# Changing a nanobody against a Nocardiopsis YrhB domain-containing protein

The target was a YrhB domain-containing protein from Nocardiopsis, possibly a single domain of it.

Target sequence: MSQLDRESALAKAEEFLASESKEWKHKDIKIIHDKAFQHEGRLIAPYNTVSYLNTGKMEHGLVGNVPIEVDMETGECEFIDIMKVLDYRDMGYPI

Starting nanobody (numbered sequentially along the chain): QVQLQESGGGLVQAGGSLRLSCAASGTTSIIYIMGWYRQAPGKEREFVATIYFDGYPEYADSVKGRFTISRDNAKNTVYLQMNSLKPEDTAVYYCAVWVYDPSRPGILEDYWGQGTQVTVSS

The two are predicted to dock like this:
């Protein structure tokens, strides 16, 4: 079974985010494609509000939201464990 | 319910210093992020600084080099050391914390203090 390419994995993350964020109070939330990275067969996809991404104003964004991981073999998505953010930062990823 | 108690505000002359404190109680969960926001009259609340559980800080550009955020995880307390204060730093400073809720994966629950006034005179 072949792995997903990066663009396909990002599309899976966008679909998952759209579905999971329907009930959130913040709207217009998007995957940050340029900050997504791969680690151990998973694509890690951070996201935030369009307002934050356009303005840089932390006041308008999500705080502490955890990225989505996409299994590159299956396309399955889930939110990562909150402590993994710290682990990825220690590894030098831009998270 | 998480309860936040801010302290350390007051009146200070430009160039002076203040240290804000905020103690969180009412949870045994890890408080992943603690931080400070501020609001001057007639303005939106704005970001000042946050600090992650591991001590990683972030600052607004307007306070970098003058303000230092720190936390004591044993006390669930966050501090903001404010040096070289300017009149434009005058605002109500709000403590905020973000706590993980496993029933709502993806985002954190935010809790806010009542605020403490900081006034910087020239």
């Amino acid at each position: 079974m072949s792995q997903l390419d990066r663009e396909s994995a990002l599309a899976k993350a966008e679909e998952f985010l759209a579905s999971e964020s329907k009930e959130w109070k913040h709207k217009d939330i998007k995957i940050i494609h340029d900050k997504a990275f791969q680690h151990e067969g998973r694509l890690i996809a951070p996201y935030n509000t369009v307002s934050y991404l356009n303005t840089g104003k932390m006041e308008h964004g999500l705080v502490g939201n955890v990225p989505i991981e996409v299994d590159m073999e299956t396309g399955e998505c889930e939110f990562i464990d909150i402590m993994k953010v710290l682990d990825y930062r220690d590894m030098g990823y831009p998270i | 319910q998480v309860q936040l108690q801010e302290s350390g505000g007051g009146l200070v002359q430009a160039g002076g210093s203040l240290r804000l404190s905020c103690a969180a109680s009412g949870t045994t969960s890890i408080i992943y992020i603690m931080g400070w926001y501020r609001q001057a009259p007639g303005k939106e609340r704005e970001f000042v600084a946050t600090i992650y559980f591991d001590g990683y800080p972030e600052y607004a550009d307007s306070v970098k080099g003058r303000f230092t955020i720190s936390r004591d995880n044993a006390k669930n307390t966050v501090y903001l050391q404010m040096n070289s204060l300017k009149p434009e730093d005058t605002a109500v400073y709000y403590c905020a914390v973000w706590v993980y809720d496993p029933s709502r994966p993806g985002i954190l629950e935010d809790y806010w203090g009542q605020g403490t006034q900081v006034t910087v005179s020239s």

All structures and outcomes here are computed predictions, and none has been tested experimentally.

## Trial 1

The first change was isoleucine 33 to valine, in the binder's CDR1, where Ile33 rested against target Val63. The result was a better predicted binder and became the working design.

Val33 kept that contact, and binder Ile30 now reached target Ile82. Valine is also branched and nonpolar but one carbon smaller, so it may have let the loop settle more comfortably.

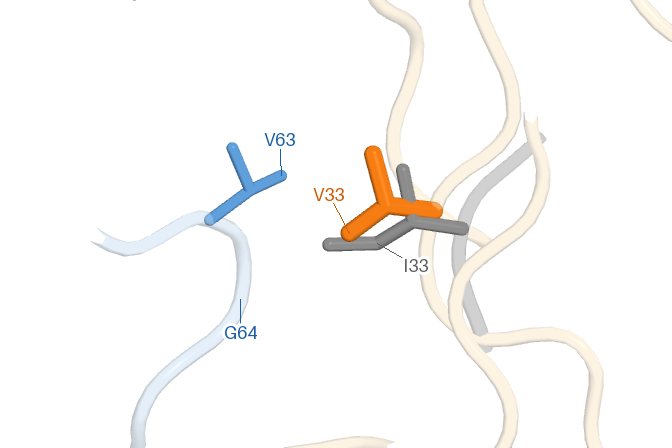
Isoleucine 33 to valine near target Val63 and Gly64, with the old side chain gray, the new one orange and target residues blue. Each close-up shows one of several predicted models, with close polar atoms joined by dashes; the text counts only contacts that most of the models share.

## Trial 2

Glycine 106 to serine altered a CDR3 residue whose backbone hydrogen-bonded to target Tyr47 and to the backbone of Val66. Predicted binding stayed about level, so Gly106 remained.

Serine preserved both bonds and touched target Trp24 and Phe79, while binder Pro105 lost its contact with Phe79. There seemed to be room for a small side chain, but no net reward.

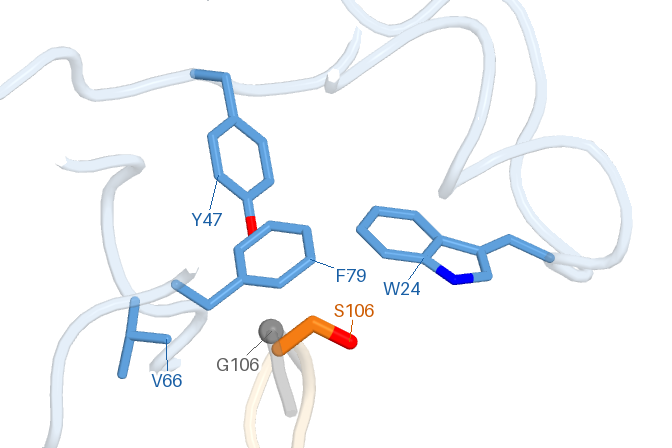
Glycine 106 to serine, with target Trp24, Tyr47, Val66 and Phe79.

## Trial 3

Next door, Ile107 lay against target Trp24 and Leu62. Changing isoleucine 107 to phenylalanine made little difference to predicted binding and was not kept.

The ring found no lasting contact, and binder Gly106 lost its hydrogen bonds, although binder Asp110 formed a salt bridge with target Lys25. The contacts do not readily explain why those losses cost so little.

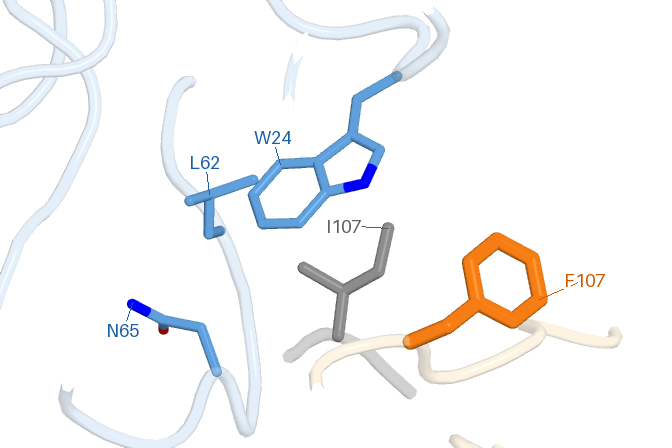
Isoleucine 107 to phenylalanine, with target Trp24, Leu62 and Asn65.

## Trial 4

This trial combined valine 33 to proline with two CDR2 changes, tyrosine 52 to aspartate and tyrosine 56 to phenylalanine. Val33 had contacted target Val63, while Tyr52 leaned on target Arg89 and Tyr56 only grazed it. The combination was a much poorer predicted binder and was discarded.

Pro33 touched Val63 and Gly64, Asp52 made a salt bridge with Arg89, and Phe56 still only grazed it. Binder Glu58 and Asp110 gained contacts, while Ile30 lost its own. Proline may have strained CDR1, or aspartate may have replaced the large ring poorly, but the effects could not be separated.

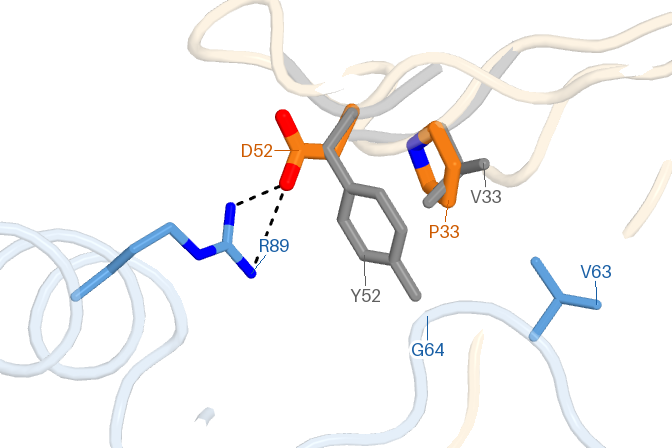
Valine 33 to proline and tyrosine 52 to aspartate, with target Val63, Gly64 and Arg89.

## Trial 5

Tyrosine 52 to proline, made alone, removed the ring that lay against target Arg89. This was predicted to impair binding, and Tyr52 stayed.

Proline scarcely reached Arg89. Binder Asp54 also lost its salt bridge to that residue, and binder Ile30 left target Ile82. Proline is short, rigid and lacks a backbone NH, so it plausibly both reduced contact and disturbed CDR2.

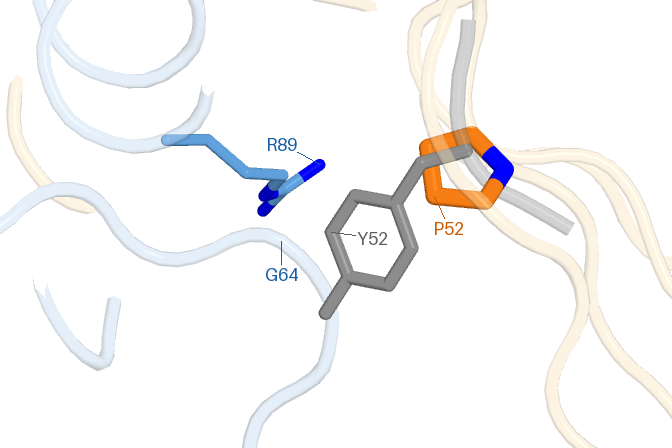
Tyrosine 52 to proline, with target Gly64 and Arg89.

## Trial 6

In the working design, CDR3's Asp110 made only marginal contact with target Lys25. Aspartate 110 to glutamate left predicted binding essentially unchanged and was set aside.

Glutamate offered the same charge with a longer reach, yet its contact with Lys25 was just as faint.

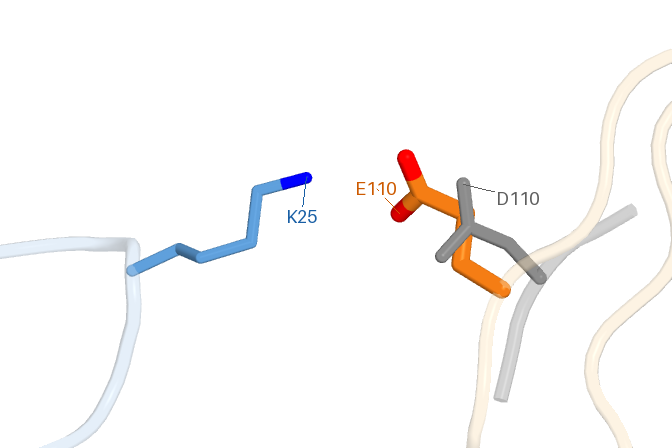
Aspartate 110 to glutamate, with target Lys25.

## Trial 7

Tyrosine 32 to phenylalanine removed the hydroxyl from a CDR1 ring that sat against target Gly64, Ile82 and Leu86. The change was predicted to improve binding and joined Val33 in the working design.

Phe32 kept those neighbors and added Val85. Binder Phe53 gained contact with target Met83, while binder Ile30 lost Ile82. Burying a hydroxyl without a hydrogen-bond partner is costly, so a plain ring probably suited this hydrophobic helix face better.

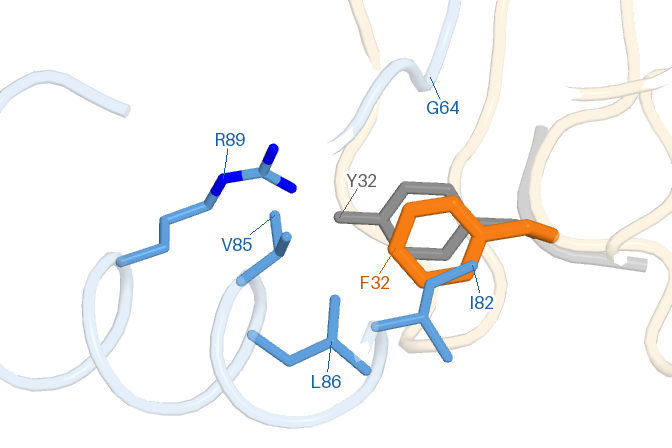
Tyrosine 32 to phenylalanine, with target Gly64, Ile82, Val85, Leu86 and Arg89.

## Trial 8

CDR3 received tryptophan 98 to tyrosine, leucine 108 to lysine and aspartate 110 to valine. Trp98 had touched target Val63, Leu108 had covered target Gly64, and Asp110 was now salt-bridged to target Lys25. Together the changes were predicted to impair binding severely, and none was kept.

Tyr98 still met Val63, Lys108 touched Gly64 and hydrogen-bonded to its backbone, and Val110 had no stable partner. Binder Gly106 lost its bond to target Val66, and binder Ile107 slipped off target Leu62. CDR3 may have been unseated, though no single change could be blamed.

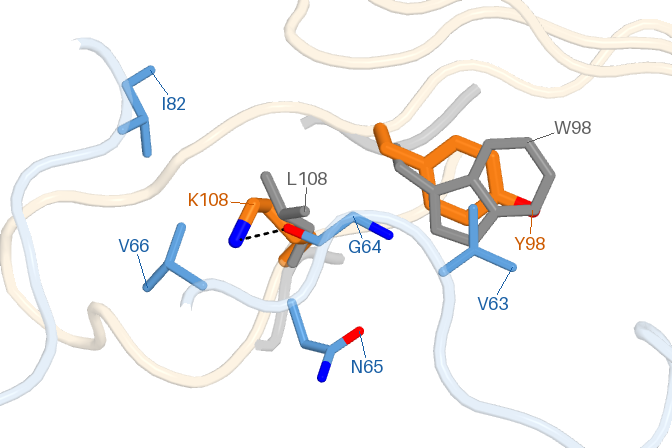
Leucine 108 to lysine and tryptophan 98 to tyrosine, with target Val63, Gly64, Asn65, Val66 and Ile82.

## Trial 9

The changes were tyrosine 52 to arginine, glutamate 58 to lysine and aspartate 110 to serine. Beforehand, binder Tyr52 contacted target Arg89, binder Glu58 brushed target Met58, and binder Asp110 paired with target Lys25. The variant was a comparable predicted binder, so the working design stood.

Arg52 sat near the like-charged Arg89 but hydrogen-bonded to the backbone of target Ile95. Lys58 only brushed Met58, and Ser110 made no steady contact. Gains and losses may have cancelled, but the result suggested that neither Tyr52 nor the Lys25 salt bridge was indispensable.

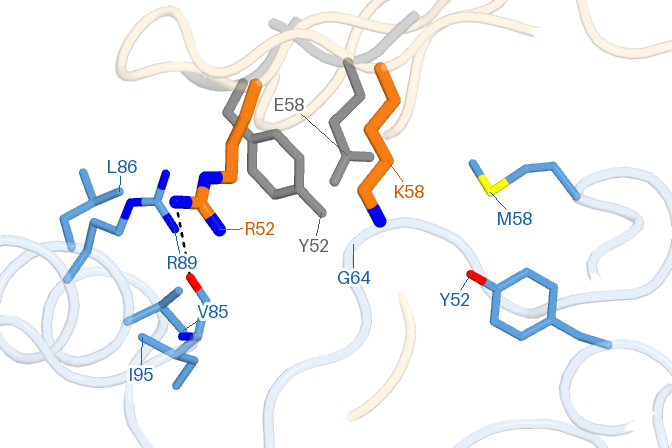
Tyrosine 52 to arginine and glutamate 58 to lysine, with target residues including Met58, Arg89 and Ile95.

## Trial 10

Serine 29 to glycine and isoleucine 30 to leucine in CDR1 came with phenylalanine 53 to isoleucine in CDR2. Ser29 had no regular partner, Ile30 skimmed target Met83, and Phe53 rested on it. This gave a better predicted binder, and all three changes entered the working design.

Gly29 had no regular partner either, Leu30 skimmed Met83, and Ile53 only just reached target Leu86. The contacts did not explain the gain. The loops may have adopted their bound shape more easily, but no individual change could take the credit.

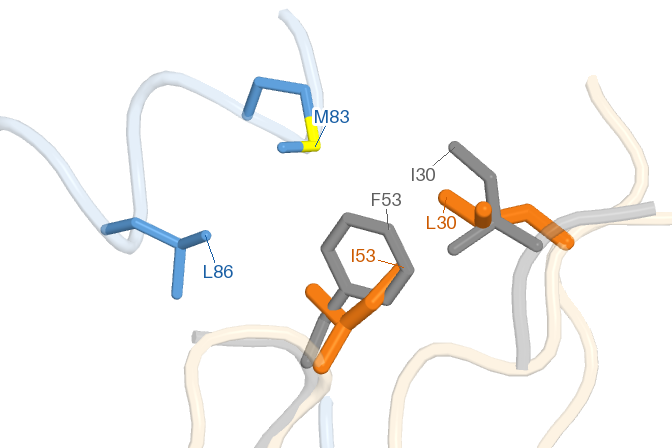
Phenylalanine 53 to isoleucine and isoleucine 30 to leucine, with target Met83 and Leu86.

## Trial 11

Aspartate 110 to glutamate was tried again, this time with Asp110 salt-bridged to target Lys25. Predicted binding hardly moved, and aspartate was retained.

Glu110 made no lasting contact, while binder framework residue Glu44 gained a hydrogen bond to target His60. The salt bridge again looked optional.

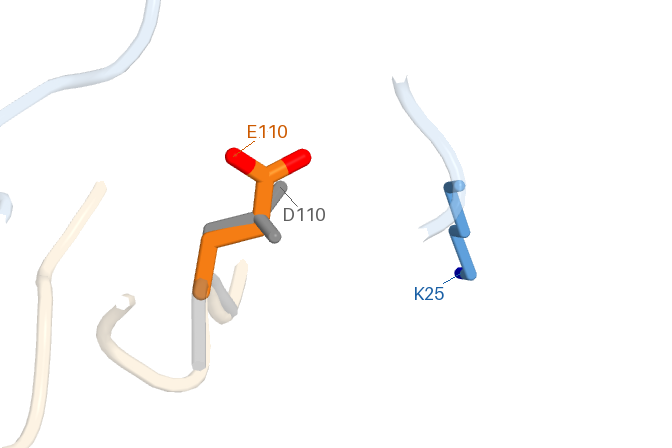
Aspartate 110 to glutamate in the updated working design, with target Lys25.

## Trial 12

Valine 33 to threonine, glycine 106 to alanine and leucine 108 to aspartate were made together. Val33 had touched target Val63, Gly106 had hydrogen-bonded to target Tyr47 and Val66, and Leu108 had lain over target Gly64. A far poorer predicted binder resulted, and the set was dropped.

Thr33 kept Val63. Ala106 touched target Trp24 and Phe79 but lacked the backbone bonds, and Asp108 traded Gly64 for a salt bridge with target Lys25. Losing the nonpolar cover over Gly64 was a plausible cause, though it was not isolated.

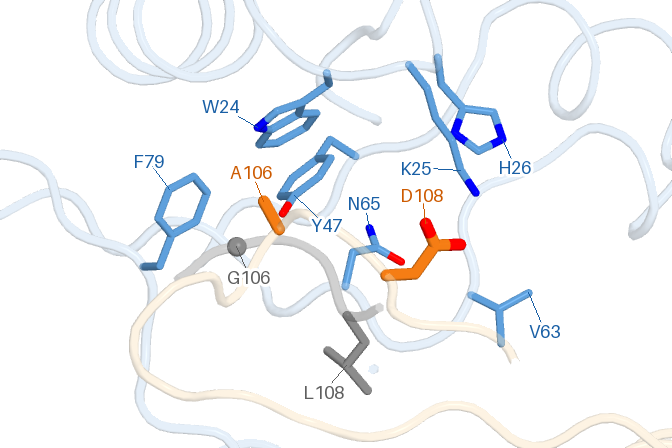
Glycine 106 to alanine and leucine 108 to aspartate, with target residues including Trp24, Lys25, Tyr47 and Phe79.

## Trial 13

Isoleucine 53 to serine replaced a side chain that lightly touched target Leu86. It was predicted neither to improve nor to impair binding appreciably, so Ile53 stayed.

Serine made similarly faint contact, which suggested that this position did not depend on hydrophobic bulk.

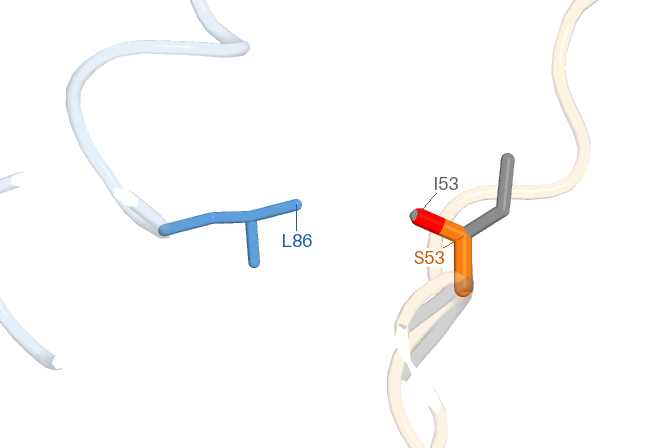
Isoleucine 53 to serine, with target Leu86.

## Trial 14

Leu108 sat over target Gly64, and leucine 108 to phenylalanine was the only change. It was predicted to impair binding greatly and was not carried forward.

The ring touched more of the target, reaching Asn65 and Ile82 as well as Gly64. However, binder Gly106 lost its bond to target Val66, and binder Ile107 lost target Leu62. The bulkier side chain probably pushed the loop out of position, so being hydrophobic was not enough.

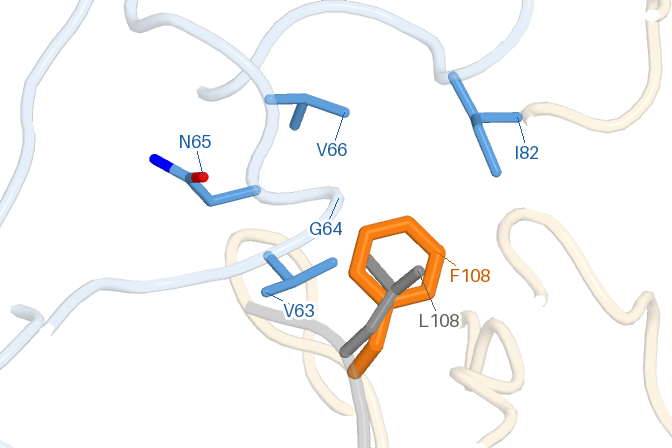
Leucine 108 to phenylalanine, with target Val63, Gly64, Asn65, Val66 and Ile82.

## Trial 15

Tyrosine 100 to phenylalanine took the hydroxyl off a CDR3 ring lying against target Ile82. The two versions were similar predicted binders, and Tyr100 remained.

Phe100 kept the contact, although binder Gly106 lost its bond to target Tyr47. Unlike at position 32, the hydroxyl apparently carried little penalty here.

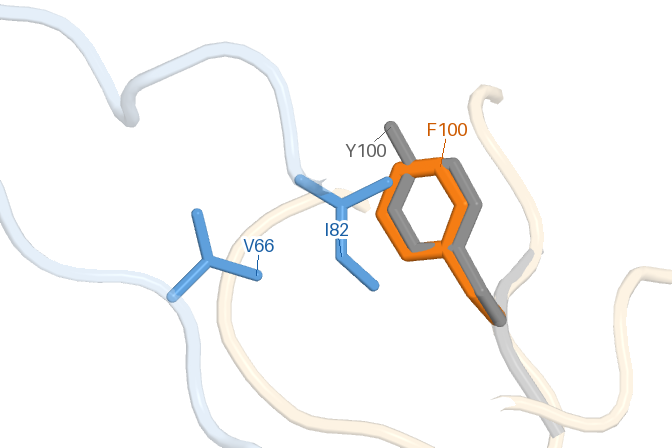
Tyrosine 100 to phenylalanine, with target Val66 and Ile82.

## Trial 16

Leucine 108 to arginine put a long, charged side chain where leucine had covered target Gly64. The variant was a poorer predicted binder, so leucine stayed.

Arg108 still touched Gly64, but binder Gly106 lost its bond to target Tyr47, and binder Phe32 lost target Leu86. Every variant that replaced Leu108 had disturbed the Gly106 bonds. Since trials 3 and 15 tolerated such losses, leucine's own size and nonpolar shape probably mattered too.

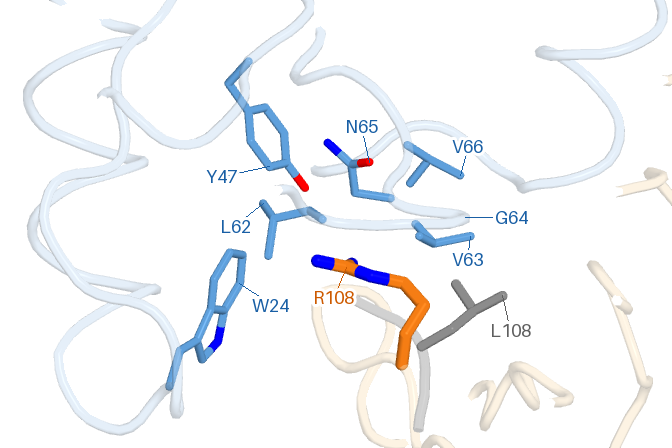
Leucine 108 to arginine, with target residues including Tyr47, Val63, Gly64 and Val66.

## Trial 17

Isoleucine 53 to asparagine altered the CDR2 residue that just reached target Leu86. Predicted binding was much the same, and the change was not kept.

Asn53 grazed both Met83 and Leu86. As with serine, a polar side chain seemed acceptable at this edge of the interface.

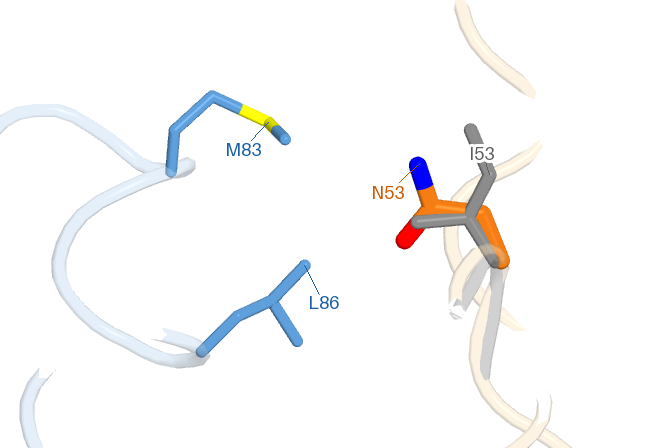
Isoleucine 53 to asparagine, with target Met83 and Leu86.

## The best design and what the target favors

The best design came from trial 10 and carried Gly29, Leu30, Phe32, Val33 and Ile53. It was a far better predicted binder than the starting nanobody, with a confidently modelled interface.

Final sequence: QVQLQESGGGLVQAGGSLRLSCAASGTTGLIFVMGWYRQAPGKEREFVATIYIDGYPEYADSVKGRFTISRDNAKNTVYLQMNSLKPEDTAVYYCAVWVYDPSRPGILEDYWGQGTQVTVSS

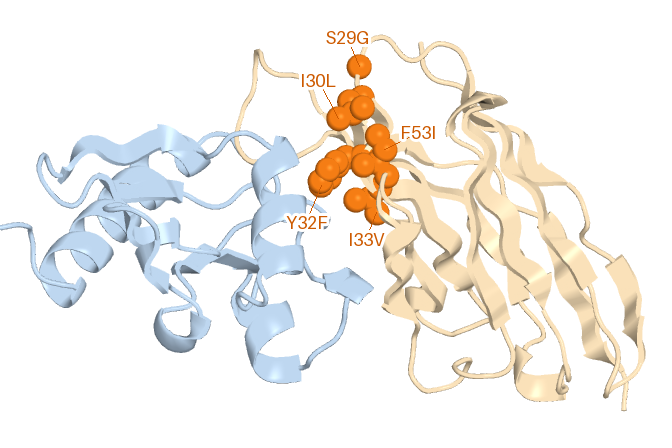
The final complex, with the target pale blue, the binder pale orange and side chains that differ from the start as orange spheres.

The predictions favored close-fitting nonpolar side chains against the target's Val63–Gly64 loop and the helix face bearing Ile82, Val85 and Leu86. On the binder, that meant phenylalanine over tyrosine at 32, valine over isoleucine at 33 and, most clearly, leucine at 108. Either tyrosine or phenylalanine served at 100.

Around that core, binder Trp98 met target Val63, and the CDR3 stretch from Pro105 to Ile107 contacted target Trp24, Leu62 and Phe79. Position 106 accepted glycine or serine, both hydrogen-bonding through the backbone to target Tyr47 and Val66. Binder Tyr52 and Asp54 ended up against target Leu86, and Tyr56 against Arg89. Framework residues Tyr37 and Phe47 met target Glu59 and Met58 but were never varied.

Binder positions 53 and 110 were tolerant. The predictions argued against proline at 52 and against bulky or charged residues at 108. New salt bridges to target Lys25 or Arg89 brought no improvement in the variants that formed them, and extra contacts did not help when the surrounding loop lost its fit.